Design review of a minibinder against a Streptomyces DUF317 protein

An arginine on a strand of the target, a DUF317 domain-containing protein from Streptomyces, marks this site, near a loop of glycine, phenylalanine, tryptophan and proline. The binder is a helical miniprotein of 66 residues. All structures and outcomes here are computed, and none is measured.

Target sequence: MLTESGRTAQDLAAELAGLRGVDWASVWEGPPQGGSSECRTWCERNGWEPQTADRNLVVHSNAGGRWKLEANGNWHPVESLTHWAWHVGAADAAENPEVLAHAARVWPEFLMAAEGVLGPAAWSGPWDAQDFPEPPVTGFWPGRDYRLKTRTPYRMAFWQPTGGHPGQPWIVLVQSVSFAAWSSDTPGGSRLRLSVDAPEGAGRQQP

Starting binder: SMTKEEIAETIVEGLEKGLTPKQILEIAKKKGLKDLVEVLEPMKDLTRKADAKDALVNMGFNIDEF

Predicted starting complex, target first:
């Protein structure tokens, strides 16, 4: 029997709506030192409750989601925020075709919910689309060679920064399918990840 | 041979320190750590920590605790 997260497309929409109050310029510069009262206050200003501060700051949003602030060492600059919006896993390899079918059914539900909040995606499609875009900043999503070899992202949608405010993010919704889901001998799964990516130059000190 | 947990922890620790998958792969090759090399080779050209972590999840590693 498949194991599936209890999070829904409407939960994703609530998470995205909650991002409207975030001070992105401050986020990309990075939080205050973990465990400090300054860090807690900073999190609360953005609608977050700090959960762990070991290597990366992990927060809970008011919509109940868990978000990780991804930085390359020392907590700044923050390059992206990541949230696992949904997952499904097989208990048995015989269920792998059902994993793939379920991933296909949920993708349009999550995409529609995200578009209801963000507007139409700038692009959306499967891993093998001939017009699959190059990432606007190196690393927002994997390049063509990795993608065609691994089918990752399996499906993707992204949204460009909106408005004139500094630090407005790119938003990327990625569906992944584990390599085992294509096998007959190892149970696989599928996941949806939302990333909120710093635009080029955000959070960095001036040259 | 390393367990799946040991592999995941070692790779995530390197990523959290700011190493790229390619840099971790080079270290693993020098130390003869075949289990790490096998995992890192397919992802060596990824540059973002988040993409490398996603690749580990796709390979069946549990990294939620790291």
């Amino acid at each position: 029997m498949l194991t599936e997260s209890g999070r829904t497309a409407q939960d994703l929409a609530a998470e995205l709506a909650g991002l409207r109050g975030v001070d992105w310029a401050s986020v990309w510069e990075g939080p205050p030192q973990g465990g400090s009262s300054e860090c807690r206050t900073w999190c609360e200003r953005n609608g977050w409750e700090p959960q762990t501060a070991d290597r990366n700051l992990v927060v809970h949003s008011n919509a109940g989601g868990r978000w990780k602030l991804e930085a390359n060492g020392n907590w700044h600059p923050v390059e992206s925020l990541t949230h696992w919006a949904w997952h499904v896993g097989a208990a048995d390899a015989a269920e792998n075709p059902e994993v793939l079918a379920h991933a296909a059914r949920v993708w349009p539900e999550f995409l529609m919910a995200a578009e209801g909040v963000l507007g139409p995606a700038a692009w959306s499609g499967p891993w093998d689309a001939q017009d699959f875009p190059e990432p606007p900043v190196t690393g927002f999503w994997p390049g063509r060679d990795y993608r065609l070899k691994t089918r990752t992202p399996y499906r993707m949608a992204f949204w460009q920064p909106t408005g004139g405010h500094p630090g407005q993010p790119w938003i990327v919704l990625v569906q992944s399918v584990s390599f085992a889901a294509w096998s007959s001998d190892t149970p696989g799964g599928s996941r949806l990840r939302l990333s909120v990516d710093a635009p080029e130059g955000a959070g960095r000190q001036q040259p | 041979s390393m367990t799946k947990e040991e592999i995941a922890e070692t790779i995530v620790e390197g990523l959290e320190k700011g190493l790229t998958p390619k840099q971790i792969l080079e270290i693993a090759k020098k130390k003869g750590l075949k289990d790490l090399v096998e995992v890192l080779e397919p992802m060596k050209d990824l540059t973002r920590k988040a993409d490398a972590k996603d690749a580990l999840v796709n390979m069946g590693f549990n990294i939620d605790e790291f």

Each candidate is compared with the parent sequence, the best design so far. Substitutions are always in the binder.

The first candidate, M43F/T47N, changes loop residues at the interface edge: M43 grazes target Y146, and T47 grazes target T138 and G139. It is expected to be a weaker binder. No reliable placement emerges, and such light contacts do not explain the loss.

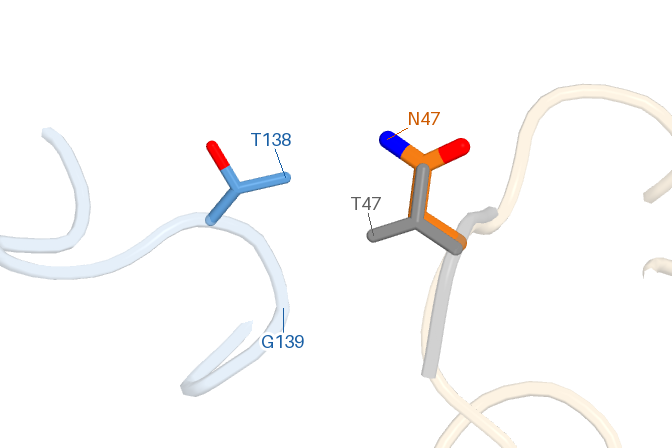
T47N near target T138 and G139, with the old side chain gray, the new one orange and target residues blue. Each close-up shows one of several predicted models, with close polar atoms joined by dashes; a bond that most other predictions lack is treated as absent in the text.

In D51N/F66L, the helix 4 aspartate being replaced rests on target P142 and forms a salt bridge with target R193, while terminal F66 only brushes target K68. The modelled interaction gets much stronger, and this becomes the parent sequence. N51 stays against P142, hydrogen bonds to R193 and adds a hydrogen bond to the target G139 backbone; L66 remains marginal. An amide can donate a hydrogen bond where a carboxylate cannot, a plausible advantage, although this pair does not separate the substitutions.

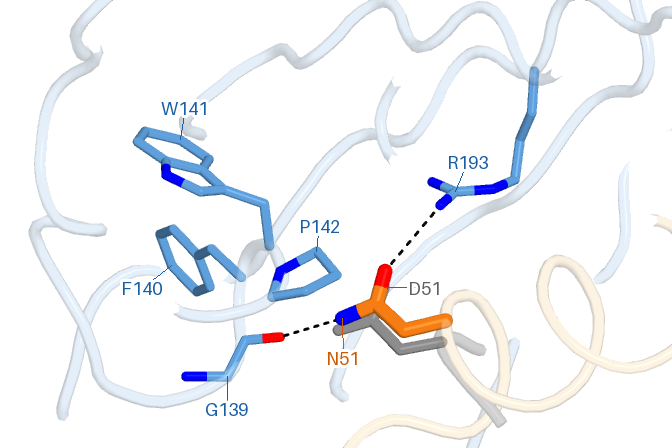
D51N with target G139, F140, W141, P142 and R193.

P42Y/K53L replaces a loop proline that skims target Y146 and a helix 4 lysine that pairs with target E70 while lying near the like-charged target K68. The pair is computed to be strongly unfavorable. With no dependable model of the complex, either the missing salt bridge or an altered loop shape could be responsible.

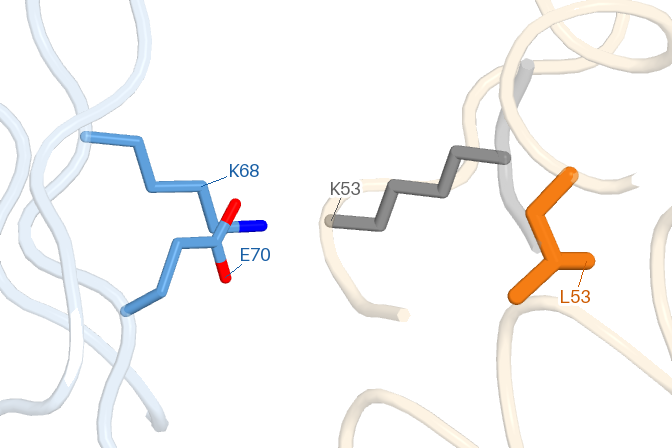
K53L, overlaid on the parent's pose, with target K68 and E70.

P42S/K49N changes the same proline along with helix 4 residue K49, which lies against target E70 and hydrogen bonds to the target A71 backbone. A much weaker binder is expected, and its position is uncertain. Asparagine may be too short for the lysine's contacts, but both this candidate and the previous one remove P42, so neither lysine can be singled out.

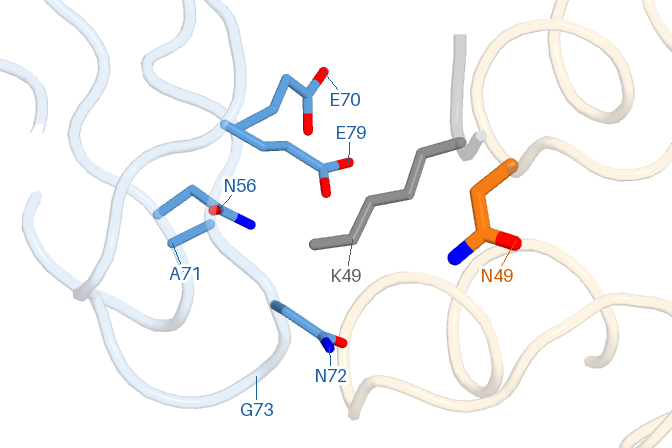
K49N, overlaid on the parent's pose, near target E70, A71, N72 and E79.

Next comes E16D/N51M. In helix 1, E16 hydrogen bonds to target N56 and pairs with target K68, close to the acidic target E70; N51 links target G139 and R193. The modelled interaction gets weaker. D16 pairs with target R55 instead, and M51 makes only glancing contact. Losing the amide's hydrogen bonds is a likely cause, though D16 may contribute.

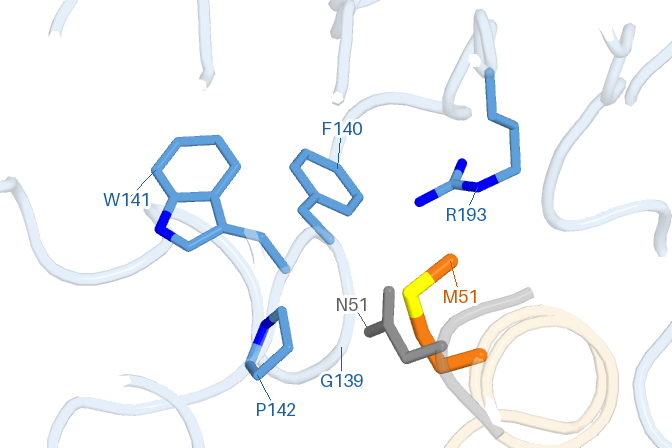
N51M beside target G139, F140, P142 and R193.

N51F alone exchanges that amide, with its bonds to target G139 and R193, for an aromatic ring. It is computed to be highly unfavorable, with no trustworthy bound arrangement. Phenylalanine cannot make those hydrogen bonds and is probably too bulky here.

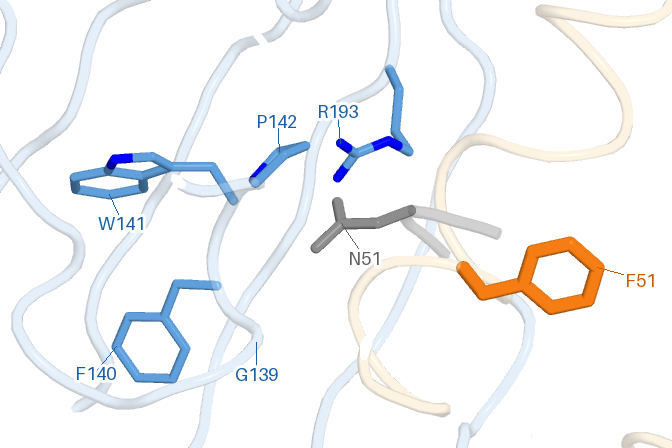
N51F with the target G139 to P142 loop and R193.

M43A trims the loop methionine that lightly touches target Y146. This candidate is expected to bind more weakly. A43 still grazes Y146, while binder E16 loses its salt bridge to target K68. The local contacts offer no explanation; methionine may help shape the binder's loop.

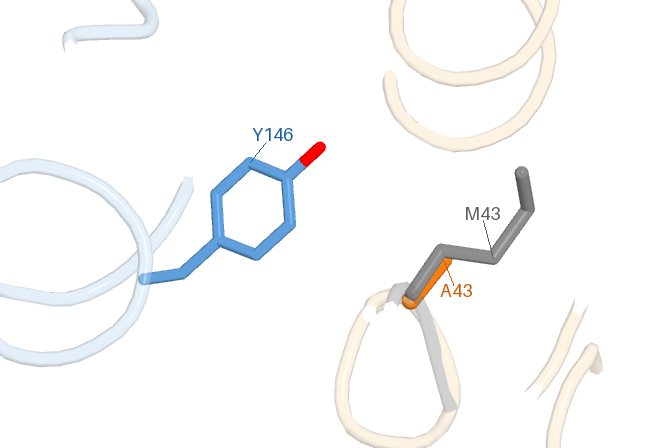
M43A next to target Y146.

L46I/R48S alters the same loop. L46 sits against target P142 and Y146, while R48 lies along target E79, G139 and F140 and forms a salt bridge with target D197. The modelled interaction gets far weaker, and the binder cannot be placed with confidence. Serine lacks the arginine's reach and isoleucine branches differently from leucine, so either could disturb the packing.

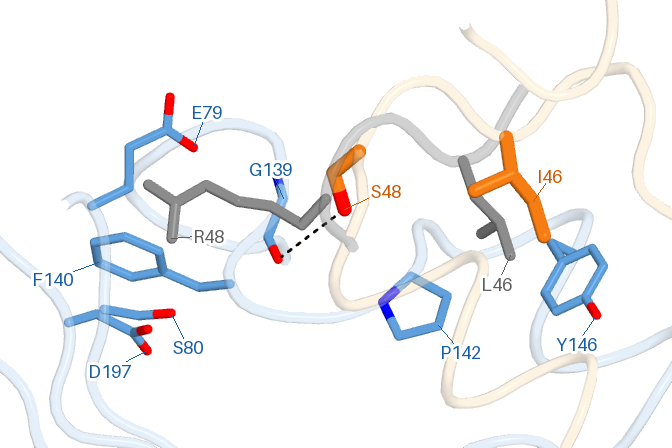
R48S and L46I with target E79, G139, F140, P142, Y146 and D197.

R48S/N58A removes that arginine together with a helix 4 asparagine that hydrogen bonds to target T152 and S176 and, backbone to backbone, to target F179. The combination is computed to be very unfavorable. S48 hydrogen bonds to the target G139 backbone but gives up the arginine's other partners, and A58 hardly meets the target. Both truncations plausibly cost something.

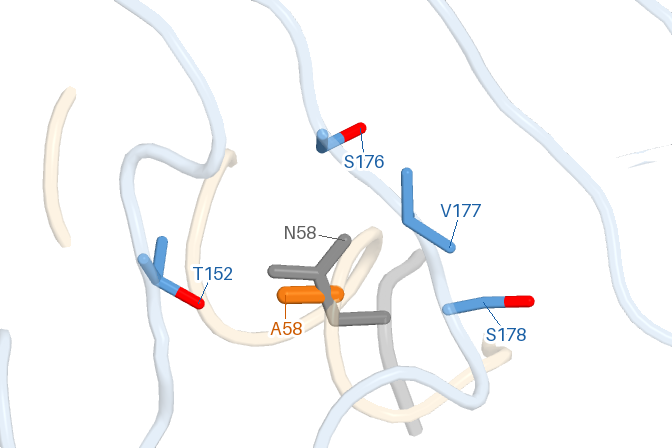
N58A facing target T152, S176, V177 and S178.

N58K changes only the asparagine that bonds to target T152, S176 and F179. It is expected to be a much weaker binder, and no credible complex is obtained. A long, charged side chain probably fits poorly among hydroxyl groups that suit a short amide.

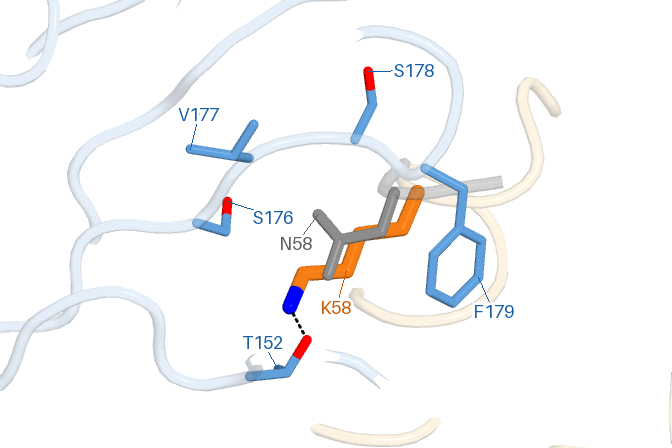
N58K among target T152, S176, S178 and F179.

D54Y replaces a helix 4 aspartate that forms a salt bridge with target R193. The modelled interaction weakens sharply. Yet Y54 lies against target W84, T152, V174, S176 and R193 and hydrogen bonds to the S176 backbone. Its added packing apparently fails to repay the lost salt bridge and the lost bond between binder N58 and target S176.

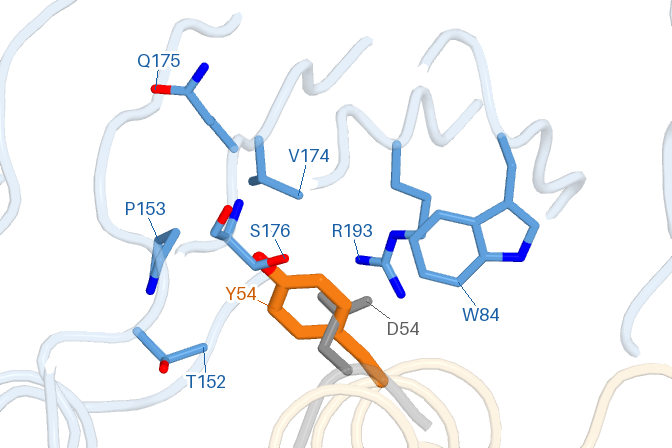
D54Y with target W84, T152, V174, S176 and R193.

E16D/R48S shortens both the glutamate that reaches target N56 and K68 and the arginine that reaches target D197. A weaker binder is expected. D16 keeps the glutamate's partners and adds contact with target R55 and a backbone hydrogen bond to target G73, while S48 holds on to target G139 alone. Reduced packing at binder position 48 is a likely cost.

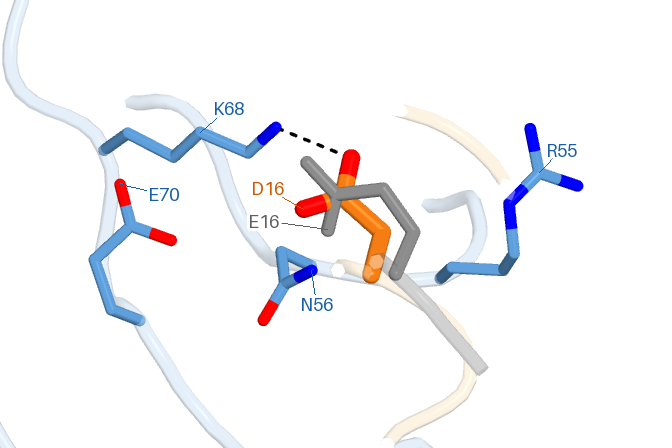
E16D near target R55, N56, K68 and E70.

R48S by itself isolates the arginine that spans target E79, G139, F140 and D197. It is computed to be strongly unfavorable, leaving the binding mode unresolved. Serine seems too small to cover this surface. Why the loss is milder alongside E16D is unclear, though the added contacts of D16 may compensate.

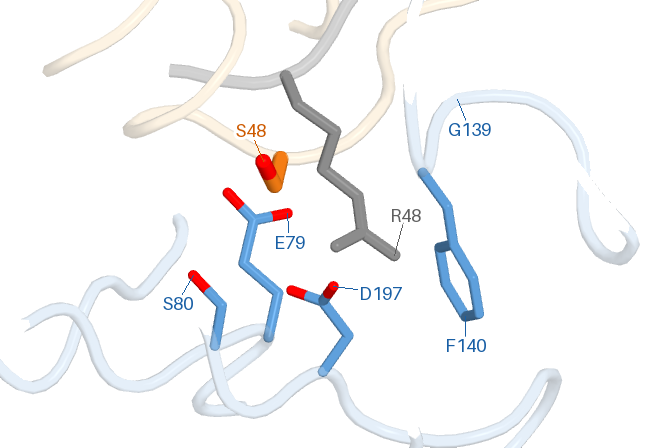
R48S with target E79, S80, G139, F140 and D197.

E16I puts a branched hydrocarbon where glutamate engages target N56 and K68 and sits near target E70. The modelled interaction gets stronger, and E16I joins D51N/F66L in the parent sequence. I16 leans on target R55 and makes a backbone hydrogen bond with target G73, while binder R48 and K49 gain hydrogen bonds to target E79. Nonpolar packing and relief of the repulsion from E70 probably outweigh the lost polar contacts.

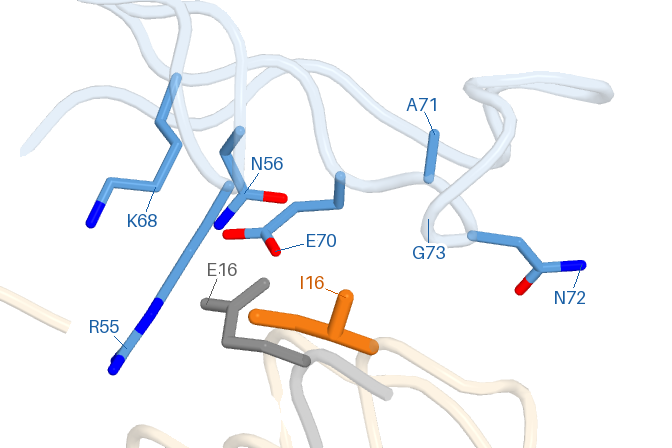
E16I beside target R55, N56, K68, E70 and G73.

R48Q replaces the arginine that now hydrogen bonds to the target E79 backbone, in addition to its packing and its salt bridge with target D197. Predicted binding is about unchanged, and the parent sequence keeps R48. Q48 loses those polar links but still lies along target E79, G139 and F140. Set beside serine, this suggests that length and packing matter more here than charge.

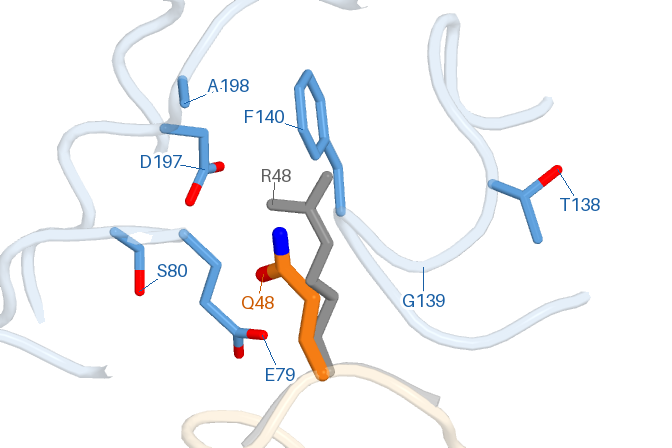
R48Q along target E79, G139, F140 and D197.

N51D restores the starting aspartate where asparagine now bonds to target R193 and the backbones of target G139 and F140. The reversal is computed to be highly unfavorable. D51 regains its salt bridge with R193 but loses the backbone bonds. This isolates position 51 and supports D51N as the main source of the gain from D51N/F66L, probably through hydrogen bond donation.

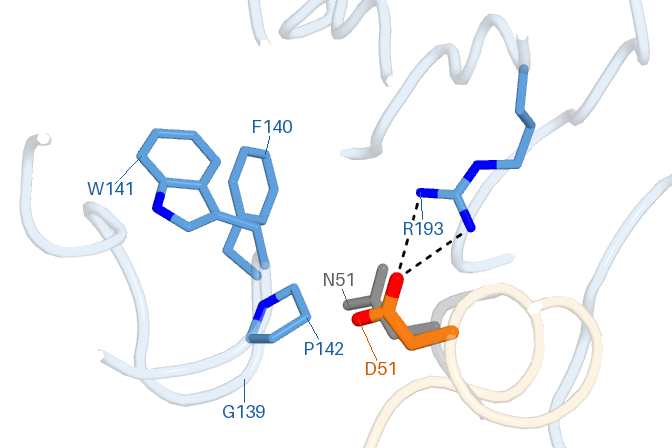
N51D with target G139, F140, P142 and R193.

I16N/N58Q changes the isoleucine against target R55 and G73 and the asparagine against target S176, S178 and F179. This candidate is expected to be a far weaker binder. N16 only grazes target N56, and Q58 bonds to target T152 and the T150 backbone in place of S176 and F179. Lost helix 1 packing and an overlong amide could each contribute.

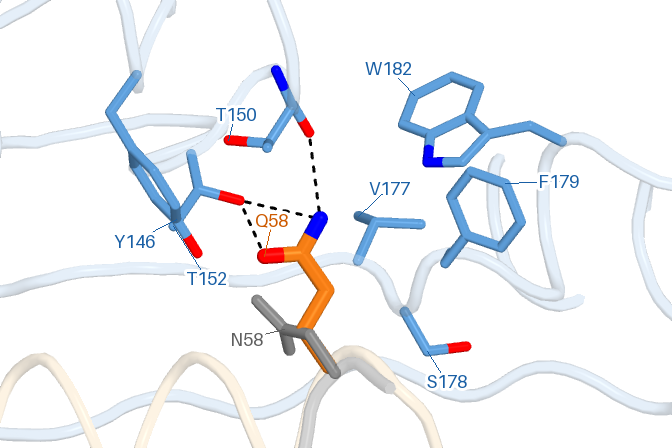
N58Q near target T150, T152, S178 and F179.

The best design overall carries E16I/D51N/F66L. It is expected to be a much stronger binder than the start, and its interface is modelled with confidence.

Final binder: SMTKEEIAETIVEGLIKGLTPKQILEIAKKKGLKDLVEVLEPMKDLTRKANAKDALVNMGFNIDEL

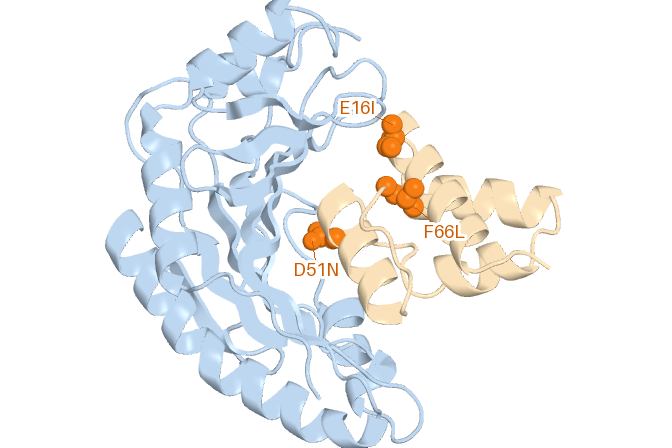
The final complex, with the target pale blue, the binder pale orange and side chains that differ from the start as orange spheres.

The predictions favor an interface carried by binder helix 4 and the loop before it, with support from helix 1. The clearest preference is asparagine at binder position 51, linking the target G139 and F140 backbone to target R193; aspartate and phenylalanine are strongly disfavored, and methionine loses in the one pair that includes it. The models prefer aspartate to tyrosine at binder position 54, opposite the same arginine. They also prefer asparagine at binder position 58, beside target S176 and F179, where lysine is unfavorable alone and alanine and glutamine appear only in unfavorable pairs.

Binder position 48 appears to need a long side chain over target E79, G139 and F140, with arginine or glutamine serving and serine best avoided. At binder position 16, isoleucine against target R55 is favored over glutamate, and at position 43 methionine is favored over alanine. Binder P42, L46, K49 and K53 are prudent to keep, although the evidence comes only from paired substitutions, and F66L has no demonstrated benefit of its own. In these predictions, an extra salt bridge or a larger contact area does not make up for displacing well-placed hydrogen bonds.